# A minibinder for a PTS IIB subunit

The target is the lactose/cellobiose-specific IIB subunit of a phosphotransferase system (PTS) from Erysipelotrichales.

Target sequence: MNILLVCGMGASTSIVVNAMKEHLTEEEQDWVIEARSSQDVKEIAGKYDLVLLAPQVRYQKEMVEEYCTPLGVRVMVLDSFAYGTCNGESIMKMVRGELHHG

Starting binder: GEEELVEEIMKRLFEVAMEIAKEYGLKNEELFERLLGAGWRVIDEGDLNPDVLNMSVEEFVEYYSERSPEFREVYEEILNQ

The predicted pose of the binder on its target:
């Protein structure tokens, strides 16, 4: 699975990405989790299976969906509680749930 | 290292936001989320002063409010709700 976190690009994003990677299972070790600016999404969204929005860029959800939906890429907003506590386990449970909807 | 400091500051910000929510009885999750977002932007803009880890809630709020007009505005809305 290729997962993109769309964010404002800062130190908080790196912490959250690392927390998510720490909670990948043995079967998920080939998953790719990357963080990019919302400005990059149009160019790169097609490389990913799921796009996550950091809560601070939630207001950009419609714009991100305009690029992702035609490519069949799902978009999900991260929970502020899980993000603010750097809870990679909770985030990954939500990610897995979203991927199973299809 | 710097990564551990960032994580500690994020957690301190979350603690402060939770204490504010308890003290002022926030029923509106929107204000709580806006306060966190403003704080995350301070962190993401590179203000990583380790002294905030030992600040009281009141001191933390003053520190962030001086550096972020957004944080100040949201906090004032919380006080006036």

This 81-residue binder meets the target with two helices. On helix 1, V6, E7, M10 and F14 cover a surface that includes target A11, I15, F81 and C86. On helix 2, E33 pairs with target R58, W40 lies against target P55, Q56, Y83 and G84, and D44 hydrogen-bonds to target A11 and S12.

All structures and binding changes here are computed predictions, not measurements. Each design adds mutations to the template, the best binder so far.

## Around target F81 and R58

Problem: Binder F14, on helix 1, rests on target F81, G84 and T85. What does F14L do?

Solution: Predicted binding is about the same, so the template stays. Leucine keeps target F81 and G84 but misses T85. Binder M10 loses target I15, while binder M18 gains target F81, perhaps compensating.

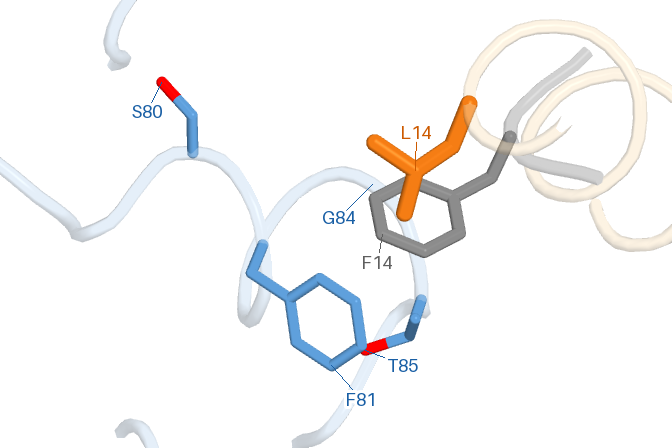
F14L near target F81, G84 and T85, with the old side chain gray, the new one orange and target residues blue. The close-ups each come from a single predicted structure, whose polar contacts are dashed; the text follows the consensus of the predictions, so the two can differ.

Problem: Binder E33, on helix 2, forms a salt bridge with target R58. How does the shorter acid in E33D fare?

Solution: Predicted affinity is higher, and E33D enters the template. Aspartate keeps the bridge, touches target P55 and hydrogen-bonds to target S80, which binder F32 now also reaches. Binder M10 loses target Y83 and binder W40 loses target G84, but the shorter acid probably seats helix 2 more favorably.

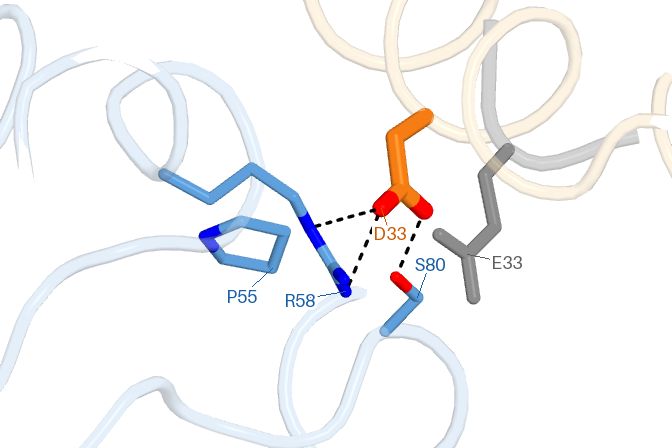
E33D with target P55, R58 and S80.

## Along helix 1

Problem: Binder E7 lies against target I15 and C86. What happens when E7R reverses its charge?

Solution: The modelled interaction gets much weaker. Arginine touches only target I15, and binder F32 leaves target S80, though binder W40 regains target G84. A long, positive side chain may fit poorly beside target C86.

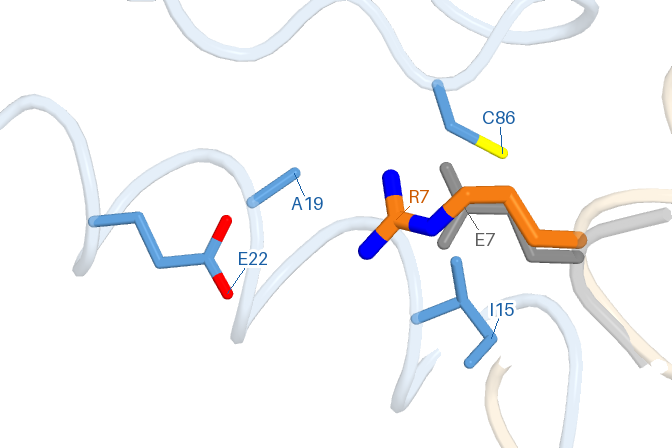
E7R among target I15, A19, E22 and C86.

Problem: Binder F14 still covers target F81, G84 and T85. What does F14L do with D33 in place?

Solution: This time predicted binding is far weaker. Leucine holds only target F81. Binder M10 trades target I15 for Y83, binder W40 gains target G84, and binder F32 loses target S80. The ring seems to matter more in this template's fit.

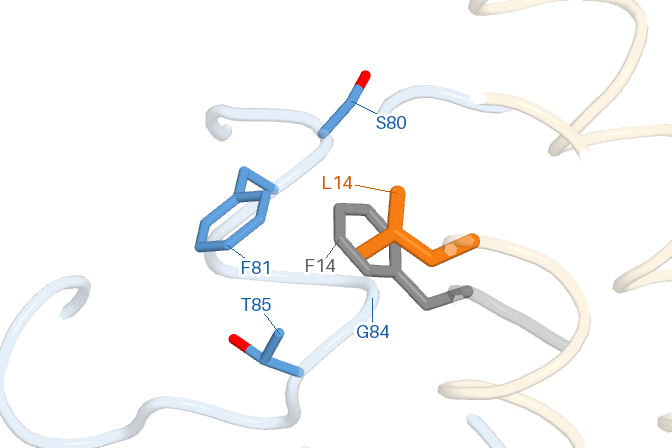
F14L beside target S80, F81, G84 and T85.

Problem: Binder M10 touches target S12, I15 and C86, next to F14 on target F81, G84 and T85. What follows from M10A+F14A?

Solution: The design is a far poorer predicted binder, with no reliable placement on the target. Removing so much nonpolar surface probably undermines helix 1's fit, though the two effects cannot be separated.

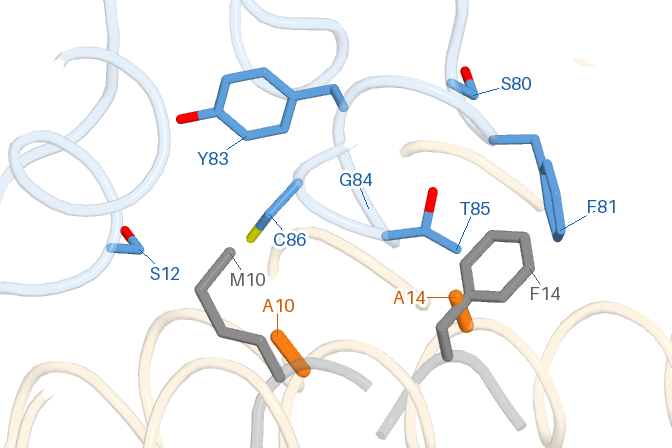
M10A+F14A with target S12, F81 and the stretch from Y83 to C86.

Problem: Binder E3 grazes target I15 and N18, while M10 sits against target S12, I15 and C86. How does E3D+M10W perform?

Solution: Predicted affinity is much lower, and the binding position becomes uncertain. Rigid tryptophan may crowd a space that flexible methionine fits, but E3D could also contribute.

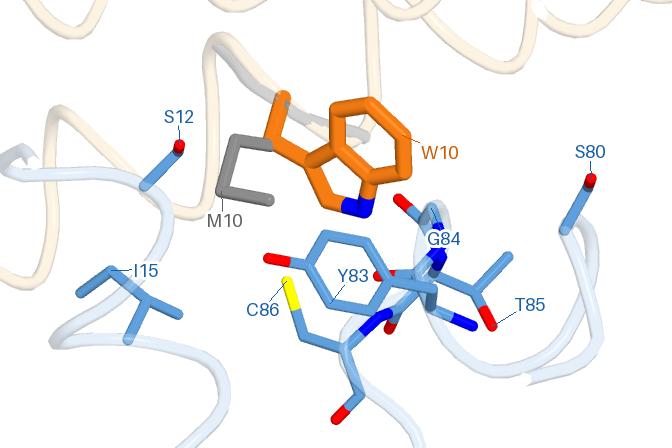
M10W laid onto the template's pose, near target S12, I15, Y83 and C86.

Problem: E7Q keeps the size of the binder residue on target I15 and C86 but removes its charge. Does predicted binding change?

Solution: It becomes much weaker. Like arginine, glutamine keeps target I15 and loses C86. Both results suggest that the negative charge matters, although no salt bridge appears to explain why.

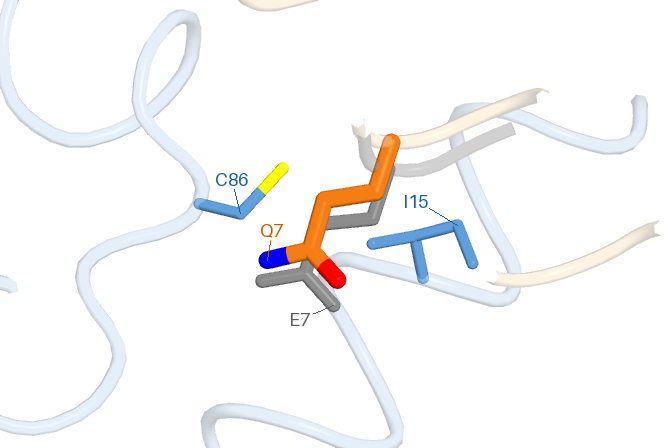
E7Q next to target I15 and C86.

## Helix 2 and neighboring F14

Problem: On helix 2, binder E29 brushes target R58, and W40 now contacts target S12, P55, Q56 and Y83. What does E29L+W40Y do?

Solution: The design is expected to be a stronger binder, and both mutations join the template. L29 lightly touches target R58 and S80. Y40 keeps target S12, Q56 and Y83 but releases P55, and binder K11 gains target T85. Tyrosine may suit this partly polar patch, but neither mutation can be credited alone.

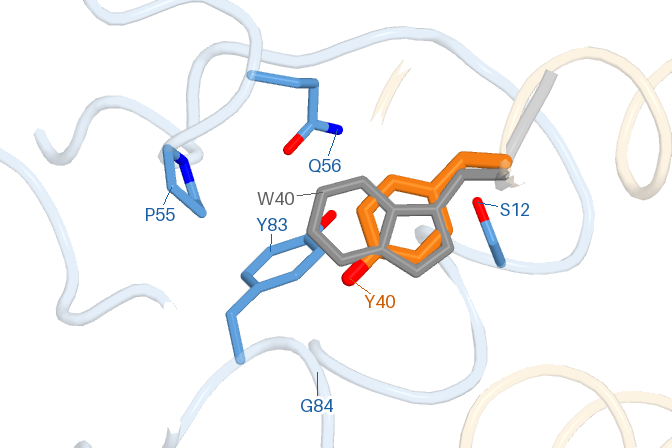
W40Y among target S12, P55, Q56, Y83 and G84.

Problem: Binder Y40 nestles against target S12, Q56 and Y83. What is the effect of Y40V?

Solution: Predicted binding is far weaker, and no dependable pose emerges. Valine is short and wholly nonpolar, so it probably cannot span or complement this patch.

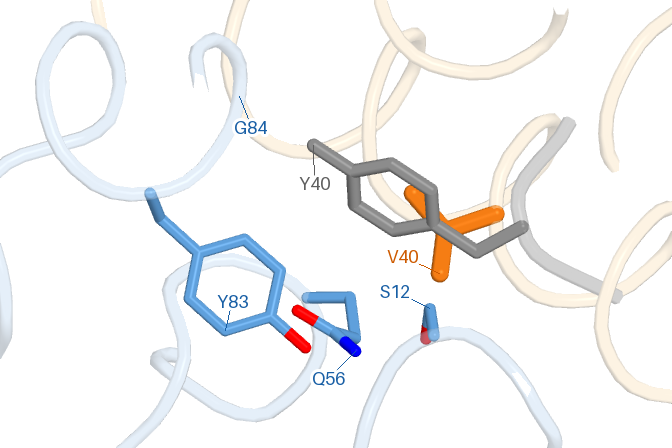
Y40V facing target S12, Q56, Y83 and G84.

Problem: Binder F32, on helix 2, leans on target S80. How does F32L compare?

Solution: It is a much poorer predicted binder, with an uncertain position on the target. The contact with target S80 hardly explains so large a loss; the ring may also brace the binder's own helices.

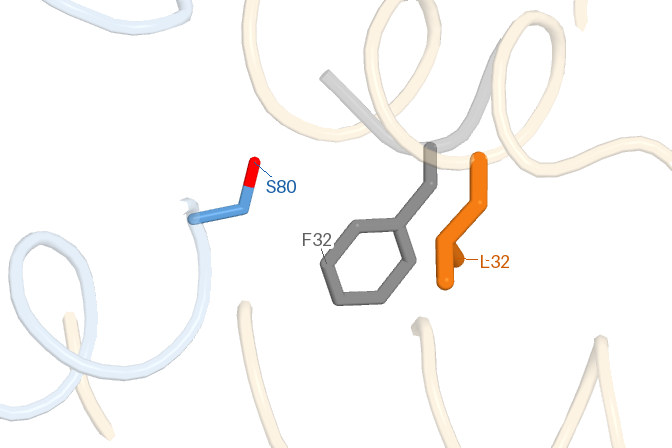
F32L beside target S80.

Problem: The template now carries L29, D33 and Y40, with F14 on target F81, G84 and T85. What does F14L do here?

Solution: Predicted affinity is much lower. Leucine retains only target F81. Binder M10 shifts from target I15 toward Y83 and G84, and binder Y40 gains target P55. Binder K11 loses target T85 and binder F32 loses target S80, suggesting that the smaller residue unsettles both helices.

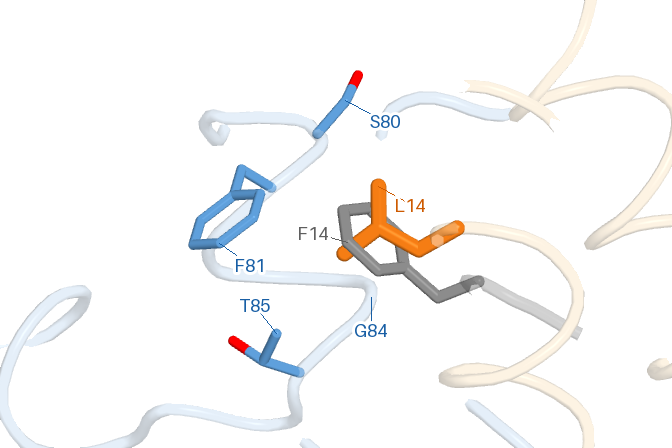
F14L with target S80, F81, G84 and T85.

Problem: Y40F removes the hydroxyl from the binder ring that meets target S12, Q56 and Y83. What is the result?

Solution: The modelled interaction gets far weaker, and the binder cannot be placed reliably. Tyrosine and tryptophan both offer a polar group on a ring, which phenylalanine and valine lack. That may be the need here, though no hydrogen bond to the target is identified.

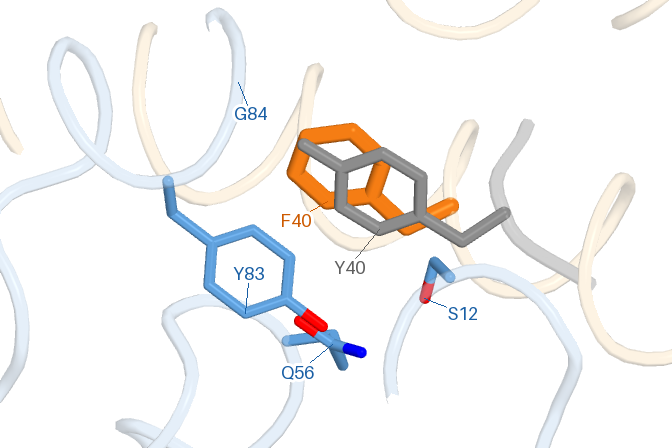
Y40F near target S12, Q56, Y83 and G84.

Problem: Binder D33 touches target P55, pairs with R58 and hydrogen-bonds to S80. What does D33F bring?

Solution: This is expected to be a much weaker binder, and its pose is unresolved. Phenylalanine can form neither polar bond, and its bulk probably crowds the site.

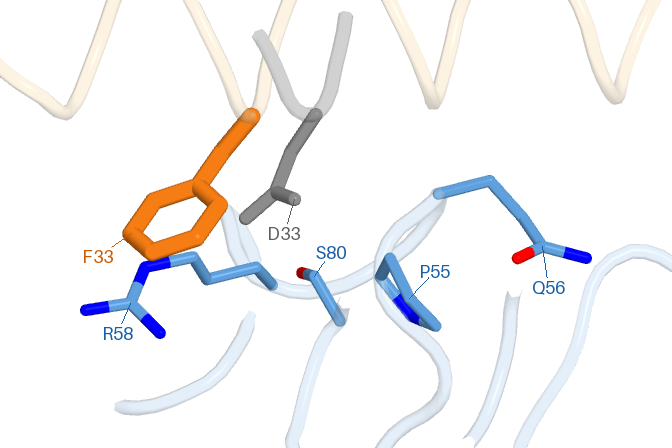
D33F with target P55, Q56, R58 and S80.

Problem: Binder F14 covers target F81, G84 and T85, while L29 skims target R58 and S80. What happens when F14L+L29F exchanges their side chains?

Solution: Predicted binding is far weaker. L14 holds only target F81, and F29 finds no lasting contact. Binder M10 and Y40 shift as they do with F14L alone, and binder E7 and K11 lose target C86 and T85, respectively. F14L could account for the drop, leaving the effect of L29F unclear.

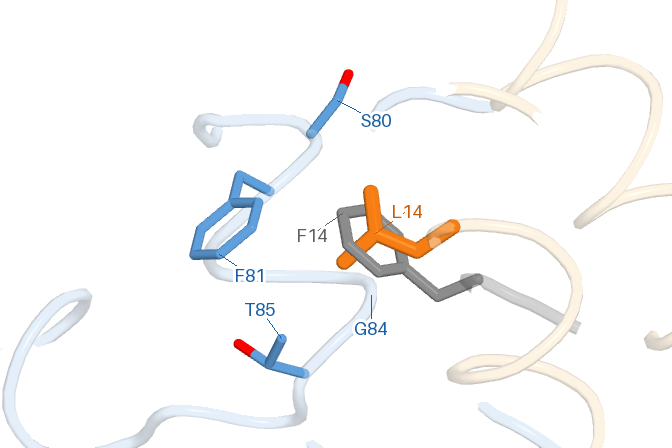
F14L, from the double mutant, near target S80, F81, G84 and T85.

## Around the target's G10 loop and following helix

Problem: Binder I43, on helix 2, just reaches target S12. What does moving its branch point with I43L do?

Solution: Predicted affinity is much lower. Leucine makes no consistent target contact, and binder M18, F32 and Y40 lose target F81, S80 and S12, respectively. Isoleucine's shape may help position the surrounding interface.

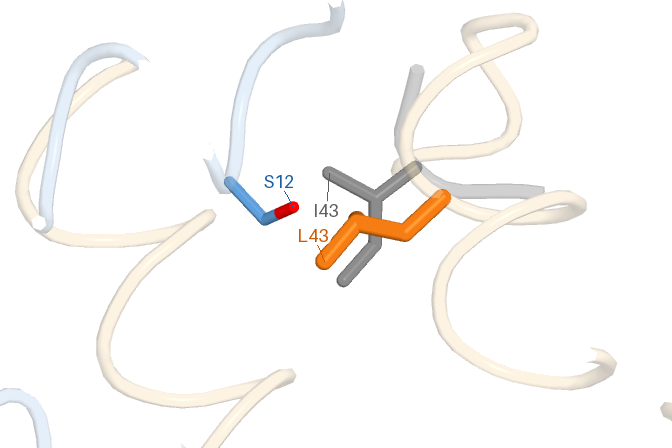
I43L beside target S12.

Problem: Binder E3, at the start of helix 1, now rests on target I15. How does E3M fare?

Solution: The modelled interaction gets stronger, and E3M is carried forward. Methionine contacts target S14 as well as I15. Its flexible, nonpolar chain probably covers this surface better than a charged one.

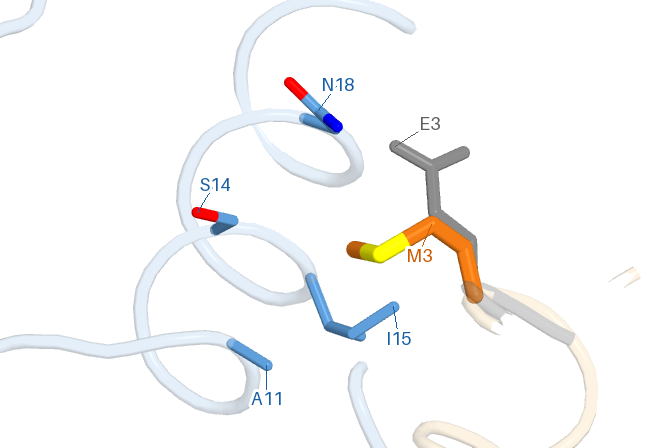
E3M with target A11, S14, I15 and N18.

Problem: Binder D44, on helix 2, touches target G10 and hydrogen-bonds to the backbone of A11 and S12 and to the S12 side chain. What does D44N do?

Solution: Predicted binding is weaker. Asparagine keeps those contacts and even adds a hydrogen bond to the backbone of target M9. The lost charge is the likely cause, since backbone NH groups at the start of a helix favor an anion.

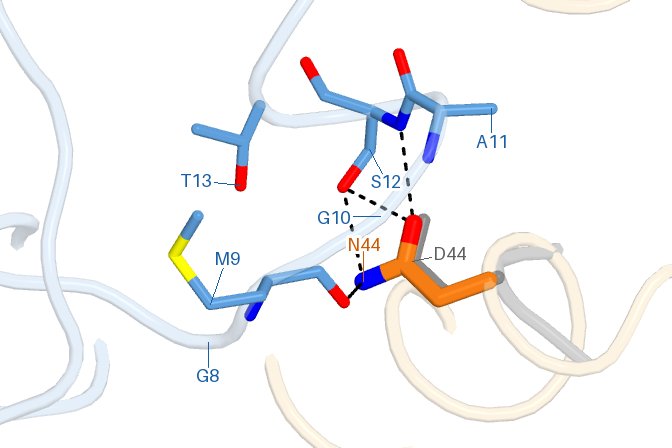
D44N against the target segment from G8 to T13.

Problem: Binder F32 contacts target S80, and D44 bonds to target A11 and S12. What comes of F32Y+D44R?

Solution: The design is a far poorer predicted binder, with no trustworthy pose. Arginine puts bulk and positive charge at a site that seems to prefer a small anion, but the added hydroxyl at binder position 32 may share the blame.

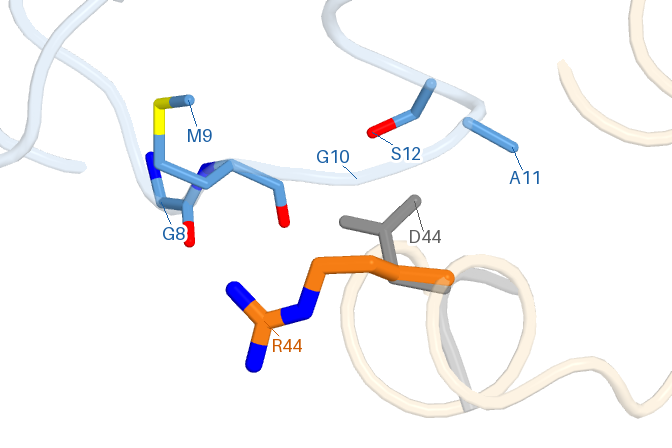
D44R laid onto the template's pose, beside target G8 to S12.

## The whole interface

The best design carries E3M+E29L+E33D+W40Y. Its predicted affinity is far higher than the starting binder's, and its interface is modelled with confidence.

Final sequence: GEMELVEEIMKRLFEVAMEIAKEYGLKNLELFDRLLGAGYRVIDEGDLNPDVLNMSVEEFVEYYSERSPEFREVYEEILNQ

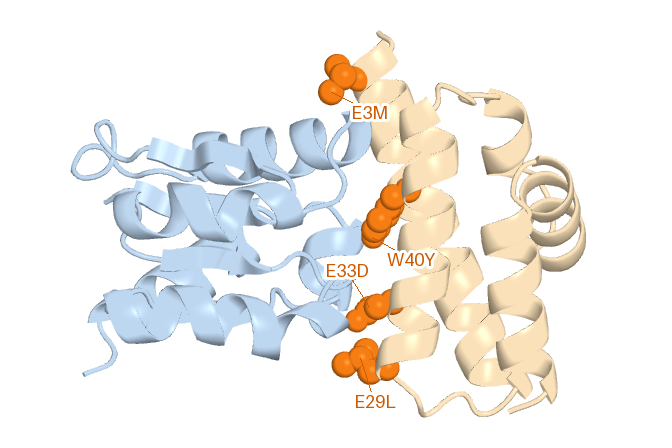
The final complex, with the target pale blue, the binder pale orange and the mutated side chains as orange spheres.

On helix 1, the predictions favor nonpolar cover for target I15 from binder M3, V6 and M10, with glutamate at position 7 reaching target C86. Once D33 is present, they favor phenylalanine at position 14 across target F81, G84 and T85.

On helix 2, they favor two aspartates: binder D33 for target R58 and S80, and binder D44 for the backbone at target A11 and S12. Between them, position 40 appears to need a ring with a polar group against target S12, Q56 and Y83. Tyrosine serves there, accompanied by binder L29 on target R58. Binder F32 and I43 are worth keeping despite their modest contacts.

The predictions argue against removing the charge at binder positions 7, 33 or 44, shrinking F14 in the later templates, or putting a purely nonpolar residue at 40. Even swaps as mild as F32L and I43L carry a large predicted cost.